# A nanobody against a RelE/ParE family toxin

An arginine on a loop of the target offered a binder both a charged tip for polar partners and a long stem to rest against. Beside it, a helical stretch mixed hydrophobic and charged side chains. The target was a bacterial RelE/ParE family toxin from a type II toxin-antitoxin system, and the binder was a nanobody.

Target sequence: MIRSYRDRQARRIAERRRVRKFPEDIQIRAQIKLMILNNAKSLEDLRKPPGNRLEALTGDRTGQHSIRINDQWRICFVWSGEDAYDVEIVDYH

Starting nanobody: EVQLVESGGGVVQPGGSLRLSCAASGFTDSILGMYWYRQAAGIERELIASIFTDGSIWYVDSVKGRFTISRDNSENTMYLQMNSLRAEDTGLYYCAAIVNDPSSPDGLEKYWGQGTLVTVSS

The two are predicted to dock like this:
Amino acid sequence: MIRSYRDRQARRIAERRRVRKFPEDIQIRAQIKLMILNNAKSLEDLRKPPGNRLEALTGDRTGQHSIRINDQWRICFVWSGEDAYDVEIVDYH
Amino acid sequence: EVQLVESGGGVVQPGGSLRLSCAASGFTDSILGMYWYRQAAGIERELIASIFTDGSIWYVDSVKGRFTISRDNSENTMYLQMNSLRAEDTGLYYCAAIVNDPSSPDGLEKYWGQGTLVTVSS
């Protein structure tokens, strides 16, 4: 379950609010991925669908995981217990 | 075969009501979200309502309070109850669905129906 957001855009998309800065197709995909994250009970749940490409992050983001929105955009978060914290939408060119 | 089939479109007077249906068939994976779009002549297709598997719902501001999206418990049919219809609601109404697809690069696939025409005229 999502417990906190790091950025305002991720929170707005999770609240089904329109964020004009994102293309509509990206925002729709992000809404679905955030719903999947919110309903997950474990990291293992996030391996499905495999297109999530669940990844443990390294470097400056050590302790975080990501799932993909598409080839460019990811959702990053901290997983603890059954919950996700500091949820953020990140541009990964 | 995977299909989305819209029905319930027609001609109605301003202030009238219509109920659109979208029947989904042939899906082997979970439908994660279902959507209504509309397209008026000469403009781009517009997302107007959505419903997700967790029961959350969204509307564009222009239809809030007039339109109600719903989905039956089987998750195979979505509805759009349209009340207080206006001339600007005239257009072709499309159903769409987003589904788990393990073969897709991002794990999602979007399907479209054929559209059902709504005409609001006096």
């Amino acid at each position: 379950m999502i417990r906190s957001y790091r950025d305002r855009q991720a929170r707005r998309i999770a609240e089904r609010r329109r964020v004009r800065k994102f293309p509509e197709d990206i925002q729709i995909r992000a809404q679905i991925k955030l719903m999947i994250l919110n309903n997950a009970k474990s990291l293992e749940d996030l391996r499905k669908p495999p297109g999530n490409r669940l990844e443990a992050l390294t470097g400056d983001r050590t302790g975080q995981h990501s799932i993909r929105i598409n080839d460019q955009w990811r959702i990053c978060f901290v997983w603890s217990g059954e919950d996700a914290y500091d949820v953020e939408i990140v541009d990964y060119h | 075969e995977v299909q989305l089939v819209e029905s319930g479109g027609g001609v109605v007077q301003p202030g009238g009501s219509l109920r659109l249906s979208c029947a989904a068939s042939g899906f082997t994976d979970s439908i994660l979200g279902m959507y209504w779009y509309r397209q008026a002549a000469g403009i781009e297709r517009e997302l107007i309502a959505s419903i997700f598997t967790d029961g959350s719902i969204w509307y564009v501001d222009s239809v809030k309070g007039r339109f109600t999206i719903s989905r039956d418990n089987s998750e195979n049919t979505m509805y759009l109850q349209m009340n207080s219809l206006r001339a600007e609601d005239t257009g072709l109404y499309y159903c769409a669905a987003i589904v788990n697809d393990p073969s897709s690069p991002d794990g999602l696939e979007k399907y479209w129906g054929q559209g059902t025409l709504v005409t609001v005229s006096s």

Every structure and effect on binding described here came from computation, not experiment. Numbering ran sequentially along each chain rather than following an antibody scheme.

## CDR3 and CDR2 along the helix and arginine loop

In round 1, the variant with L to M at position 108 was predicted to keep its affinity. In CDR3, L108 had rested on target I32 and K33. Methionine did too, adding packing and a backbone hydrogen bond with target R29. Gains and losses elsewhere may have balanced this, and the starting design remained the current lead.

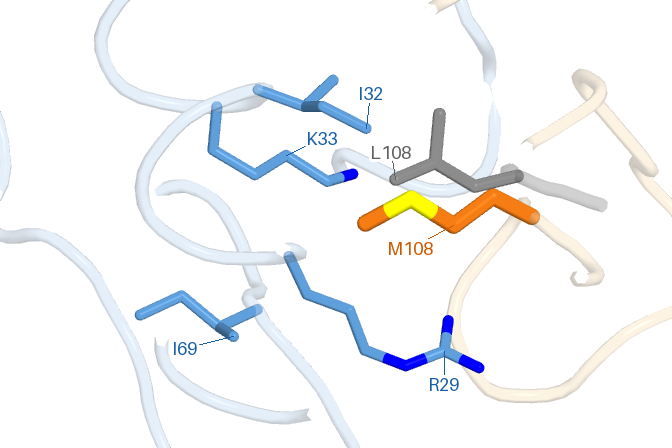
L to M at position 108, with the old side chain gray, the new one orange, and target R29, I32 and K33 blue. Here and below, any dashes link polar atoms that lie close in one sampled model; the text counts only contacts that most of the models share.

With S to R at position 56 in round 2, binding was expected to persist unchanged. The CDR2 serine had hydrogen-bonded to target R16, whereas arginine found no lasting partner. That bond seemed dispensable, and the change was not kept.

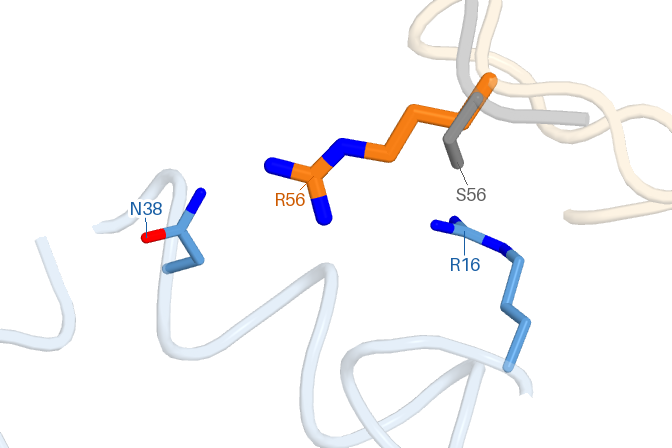
S to R at position 56, with target R16 and N38.

Round 3 brought F to T at position 52, and predicted binding improved. The CDR2 phenylalanine had lain against target R16, Q31, I32 and M35, while threonine hydrogen-bonded to R16. Elsewhere, binder L108 reached target R29 and binder K110 formed a salt bridge with target D25. Removing the bulky ring may have let the nanobody settle better against the helix. This became the current lead.

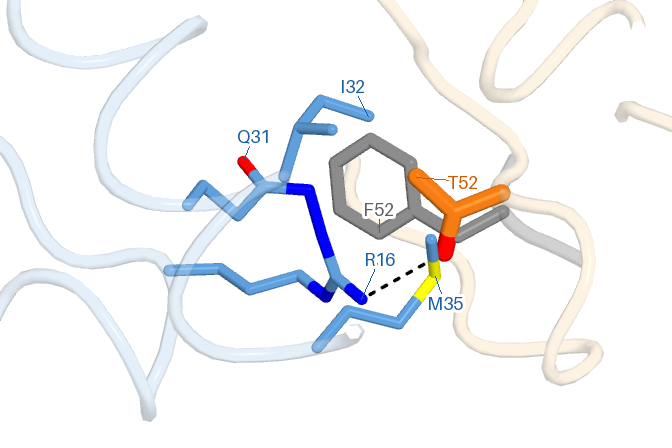
F to T at position 52, with target R16, Q31, I32 and M35.

## The helix face around target I28 and I32

Round 4 placed L to F at position 32 level with the current lead in predicted binding. The CDR1 leucine had touched target I32, and phenylalanine extended to M35 and I36 as well. The wider hydrophobic coverage brought no evident benefit, so leucine stayed.

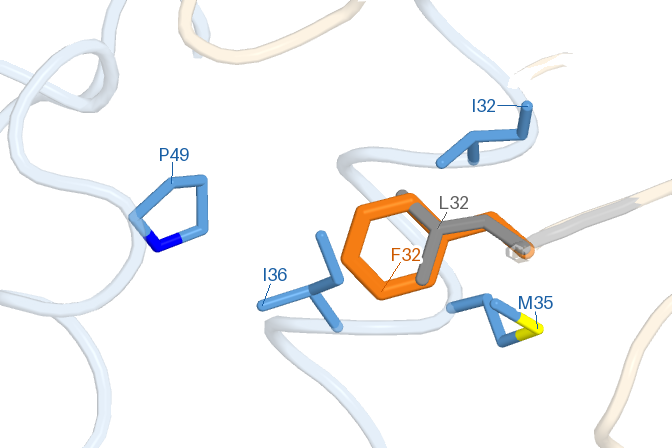
L to F at position 32, with target I32, M35 and I36.

The change in round 5, Y to L at position 35, seemed to hurt modelled binding. Both side chains met target I28, but binder L108 lost a backbone hydrogen bond to target R29. The larger tyrosine may have helped position the binder on the helix, and it was retained.

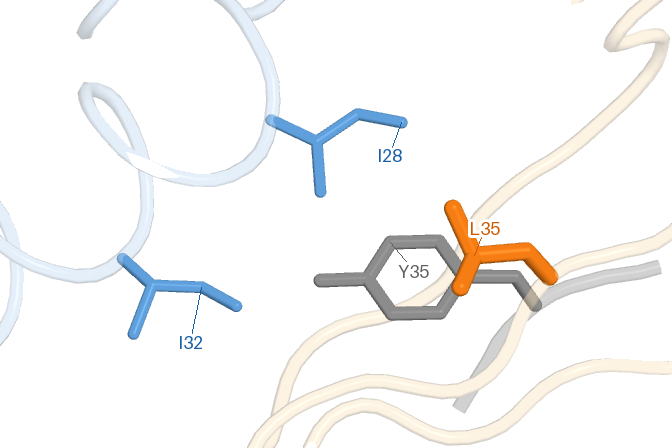
Y to L at position 35, with target I28 and I32.

In round 6, the variant with I to Y at position 98 gained predicted affinity. Tyrosine preserved this CDR3 position's packing against target I28 and I32, added R29, and hydrogen-bonded to D25. Binder D106 also gained a salt bridge with target R68 and contact with N70. A ring tipped with a hydroxyl plausibly suited a hydrophobic patch with an acidic edge. The change was carried forward.

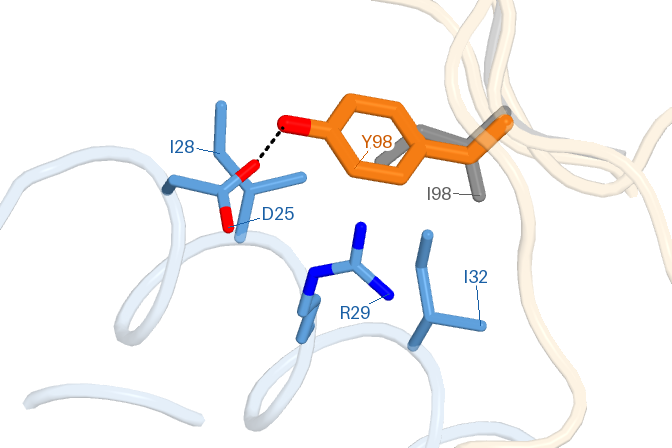
I to Y at position 98, with target D25, I28, R29 and I32.

## The flanks of the helix and the binder's periphery

When G to P at position 107 was applied in round 7, computed binding weakened sharply. The CDR3 glycine had only grazed target P49 and G51. Proline sat against G51, but neighbouring binder D106 lost its backbone hydrogen bond to target K33 and its contact with N70. The loop probably needed a shape that rigid proline could not adopt, so glycine stayed.

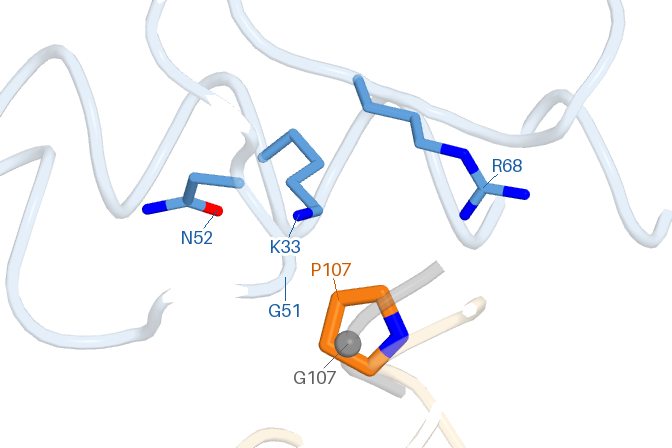
G to P at position 107, with target K33, G51, N52 and R68.

Round 8 concerned S to R at position 50, and predicted binding became far worse. The CDR2 serine had hydrogen-bonded to target R16. Arginine instead lay along target Q31 and bonded to it, while binder L108 lost its backbone bond to target R29. A long, positive side chain may have been both crowded and repelled near R16. It was discarded.

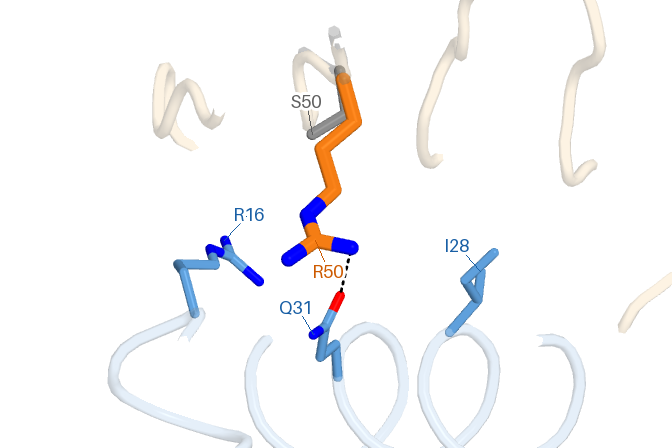
S to R at position 50, with target R16, I28 and Q31.

In round 9, the prediction put E to R at position 109 alongside the current lead. Neither residue engaged the target steadily, which probably explained why reversing the charge mattered so little. Binder D106 lost its salt bridge to target R68 without apparent cost. Glutamate remained.

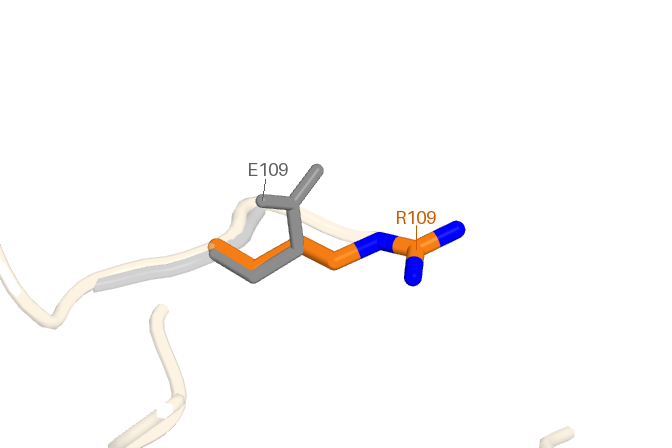
E to R at position 109, with no target residue near enough to draw.

The change in round 10, I to T at position 57, seemed not to matter for modelled binding. This CDR2 position had no stable target partner before or after, although framework Y37 came to touch target E24. The change was left behind.

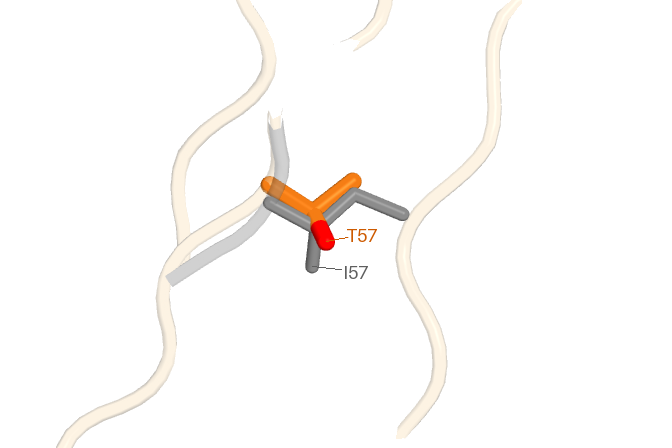
I to T at position 57, with no target residue within drawing range.

In round 11, the variant with P to A at position 105 kept its predicted affinity. The CDR3 proline's backbone had hydrogen-bonded to target R68, whereas alanine merely brushed G51, R53 and R68. That bond apparently contributed little, and the current lead stood.

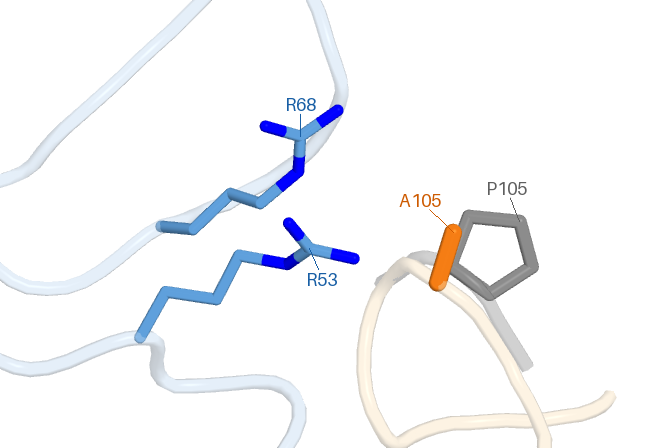
P to A at position 105, with target R53 and R68.

## The helix from target D25 to N39

With Y to P at position 98 in round 12, binding was expected to weaken greatly. Tyrosine had spanned target D25, I28, R29 and I32, but the proline variant could not be placed reliably, leaving no new contacts to interpret. Losing the ring and distorting the base of CDR3 were both plausible causes. Tyrosine stayed.

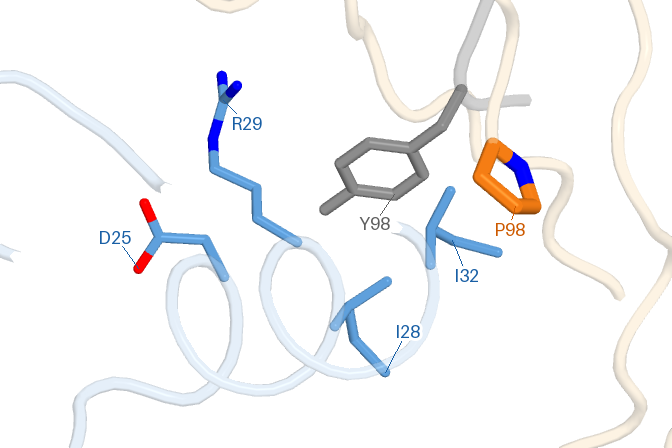
Y to P at position 98, with target D25, I28, R29 and I32.

Round 13 introduced D to M at position 54, and computed binding worsened. Aspartate had rested on target M35. Methionine added N39, while binder T52 lost its hydrogen bond to target R16. Negative charge near R16, with which D54 had formed a salt bridge in the starting design, may have been worth more than extra packing. Aspartate was retained.

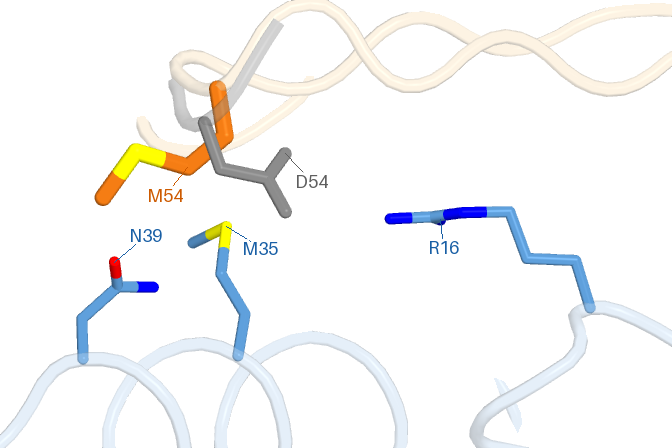
D to M at position 54, with target R16, M35 and N39.

Round 14 ranked T to L at position 52 even with the current lead in predicted binding. Leucine traded the hydrogen bond to target R16 for packing against R16 and M35, and binder S56 bonded to R16 instead. This suggested that the earlier gain here owed more to removing phenylalanine than to adding a hydroxyl. Threonine stayed.

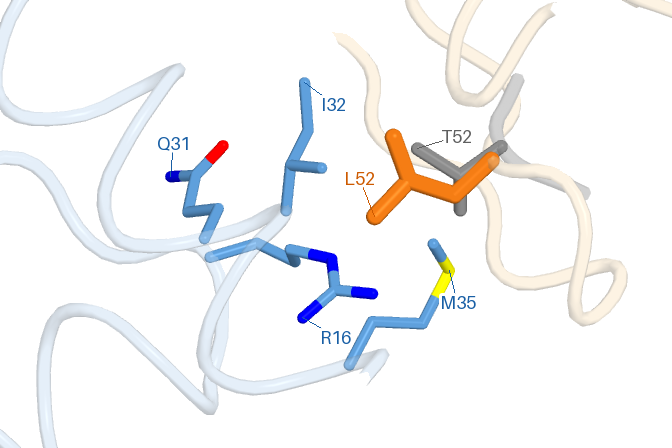
T to L at position 52, with target R16, Q31, I32 and M35.

## CDR3 between target P49 and R29

The change in round 15, N to D at position 100, seemed to help modelled binding. Aspartate kept asparagine's contact with target P49 and added a hydrogen bond to the backbone of G51. Binder L32 reached target P49, and binder T52 exchanged its bond to target R16 for contact with M35. Binder D106 lost its salt bridge to target R29 and its backbone bond to K33. A carboxylate accepts backbone hydrogen bonds well, which may have outweighed those losses. The change joined the current lead.

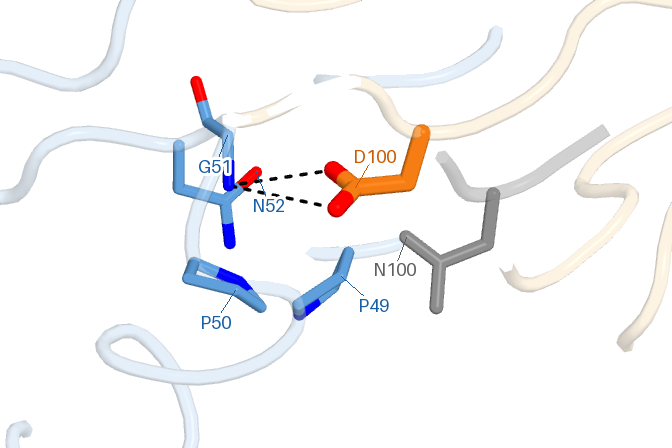
N to D at position 100, with target P49, P50, G51 and N52.

When L to E at position 108 was applied in round 16, predicted binding fell steeply. Leucine had leaned on target R29 and bonded to it through the backbone. Glutamate formed salt bridges with target R29 and K33, as did binder D106 with R29 and R68. However, binder D100 and D106 lost their bonds to the target backbone at G51 and D71, and binder L32 left target P49. Exposed charge pairs apparently could not replace that close fit, and leucine stayed.

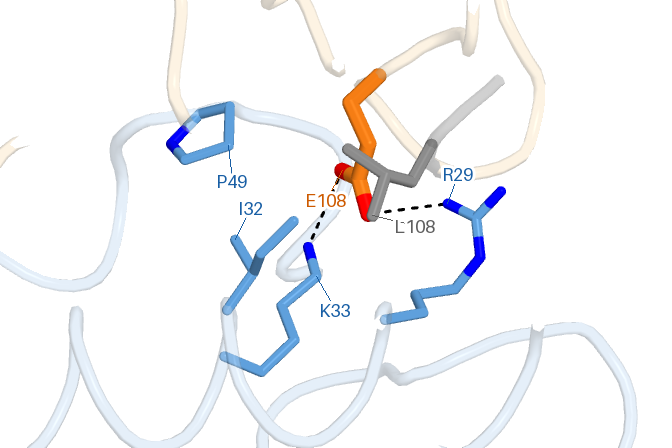
L to E at position 108, with target R29, I32, K33 and P49.

## The whole interface

The best design combined F to T at position 52, I to Y at position 98 and N to D at position 100. Its predicted binding was far better than that of the start, and its interface was modelled with confidence.

Final nanobody: EVQLVESGGGVVQPGGSLRLSCAASGFTDSILGMYWYRQAAGIERELIASITTDGSIWYVDSVKGRFTISRDNSENTMYLQMNSLRAEDTGLYYCAAYVDDPSSPDGLEKYWGQGTLVTVSS

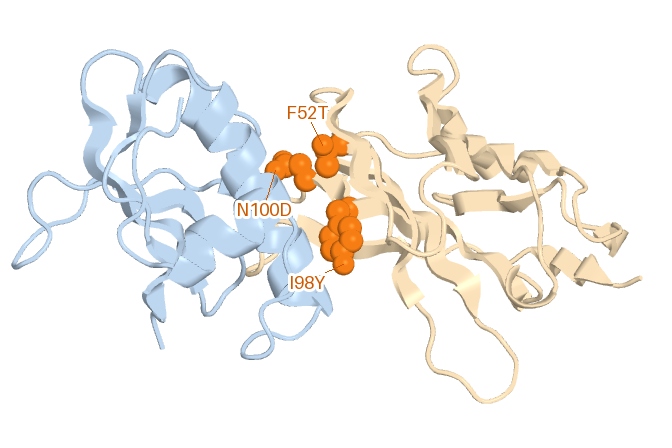
The final complex, with the target pale blue, the binder pale orange and the changed side chains as orange spheres.

On the helix, the predictions favored tyrosine at binder position 98, covering target I28, R29 and I32 while bonding to D25. They also favored binder Y35 against target I28, and a hydrophobic residue at 108, leucine or methionine, beside target R29. Near target R16 and M35, they preferred a binder with small serine at 50, threonine or leucine at 52, and aspartate at 54. At the target's P49 to G51 segment, they favored binder D100 as a hydrogen-bond acceptor and flexible G107.

In the binder, the predictions argued against proline at 98 or 107, arginine at 50 and glutamate at 108, and less strongly against leucine at 35, phenylalanine at 52 and methionine at 54. The changes tried at 32, 56, 57, 105 and 109 made little difference. Added packing or salt bridges did not by themselves improve predicted binding, which seemed to depend on how the rest of the interface settled around them.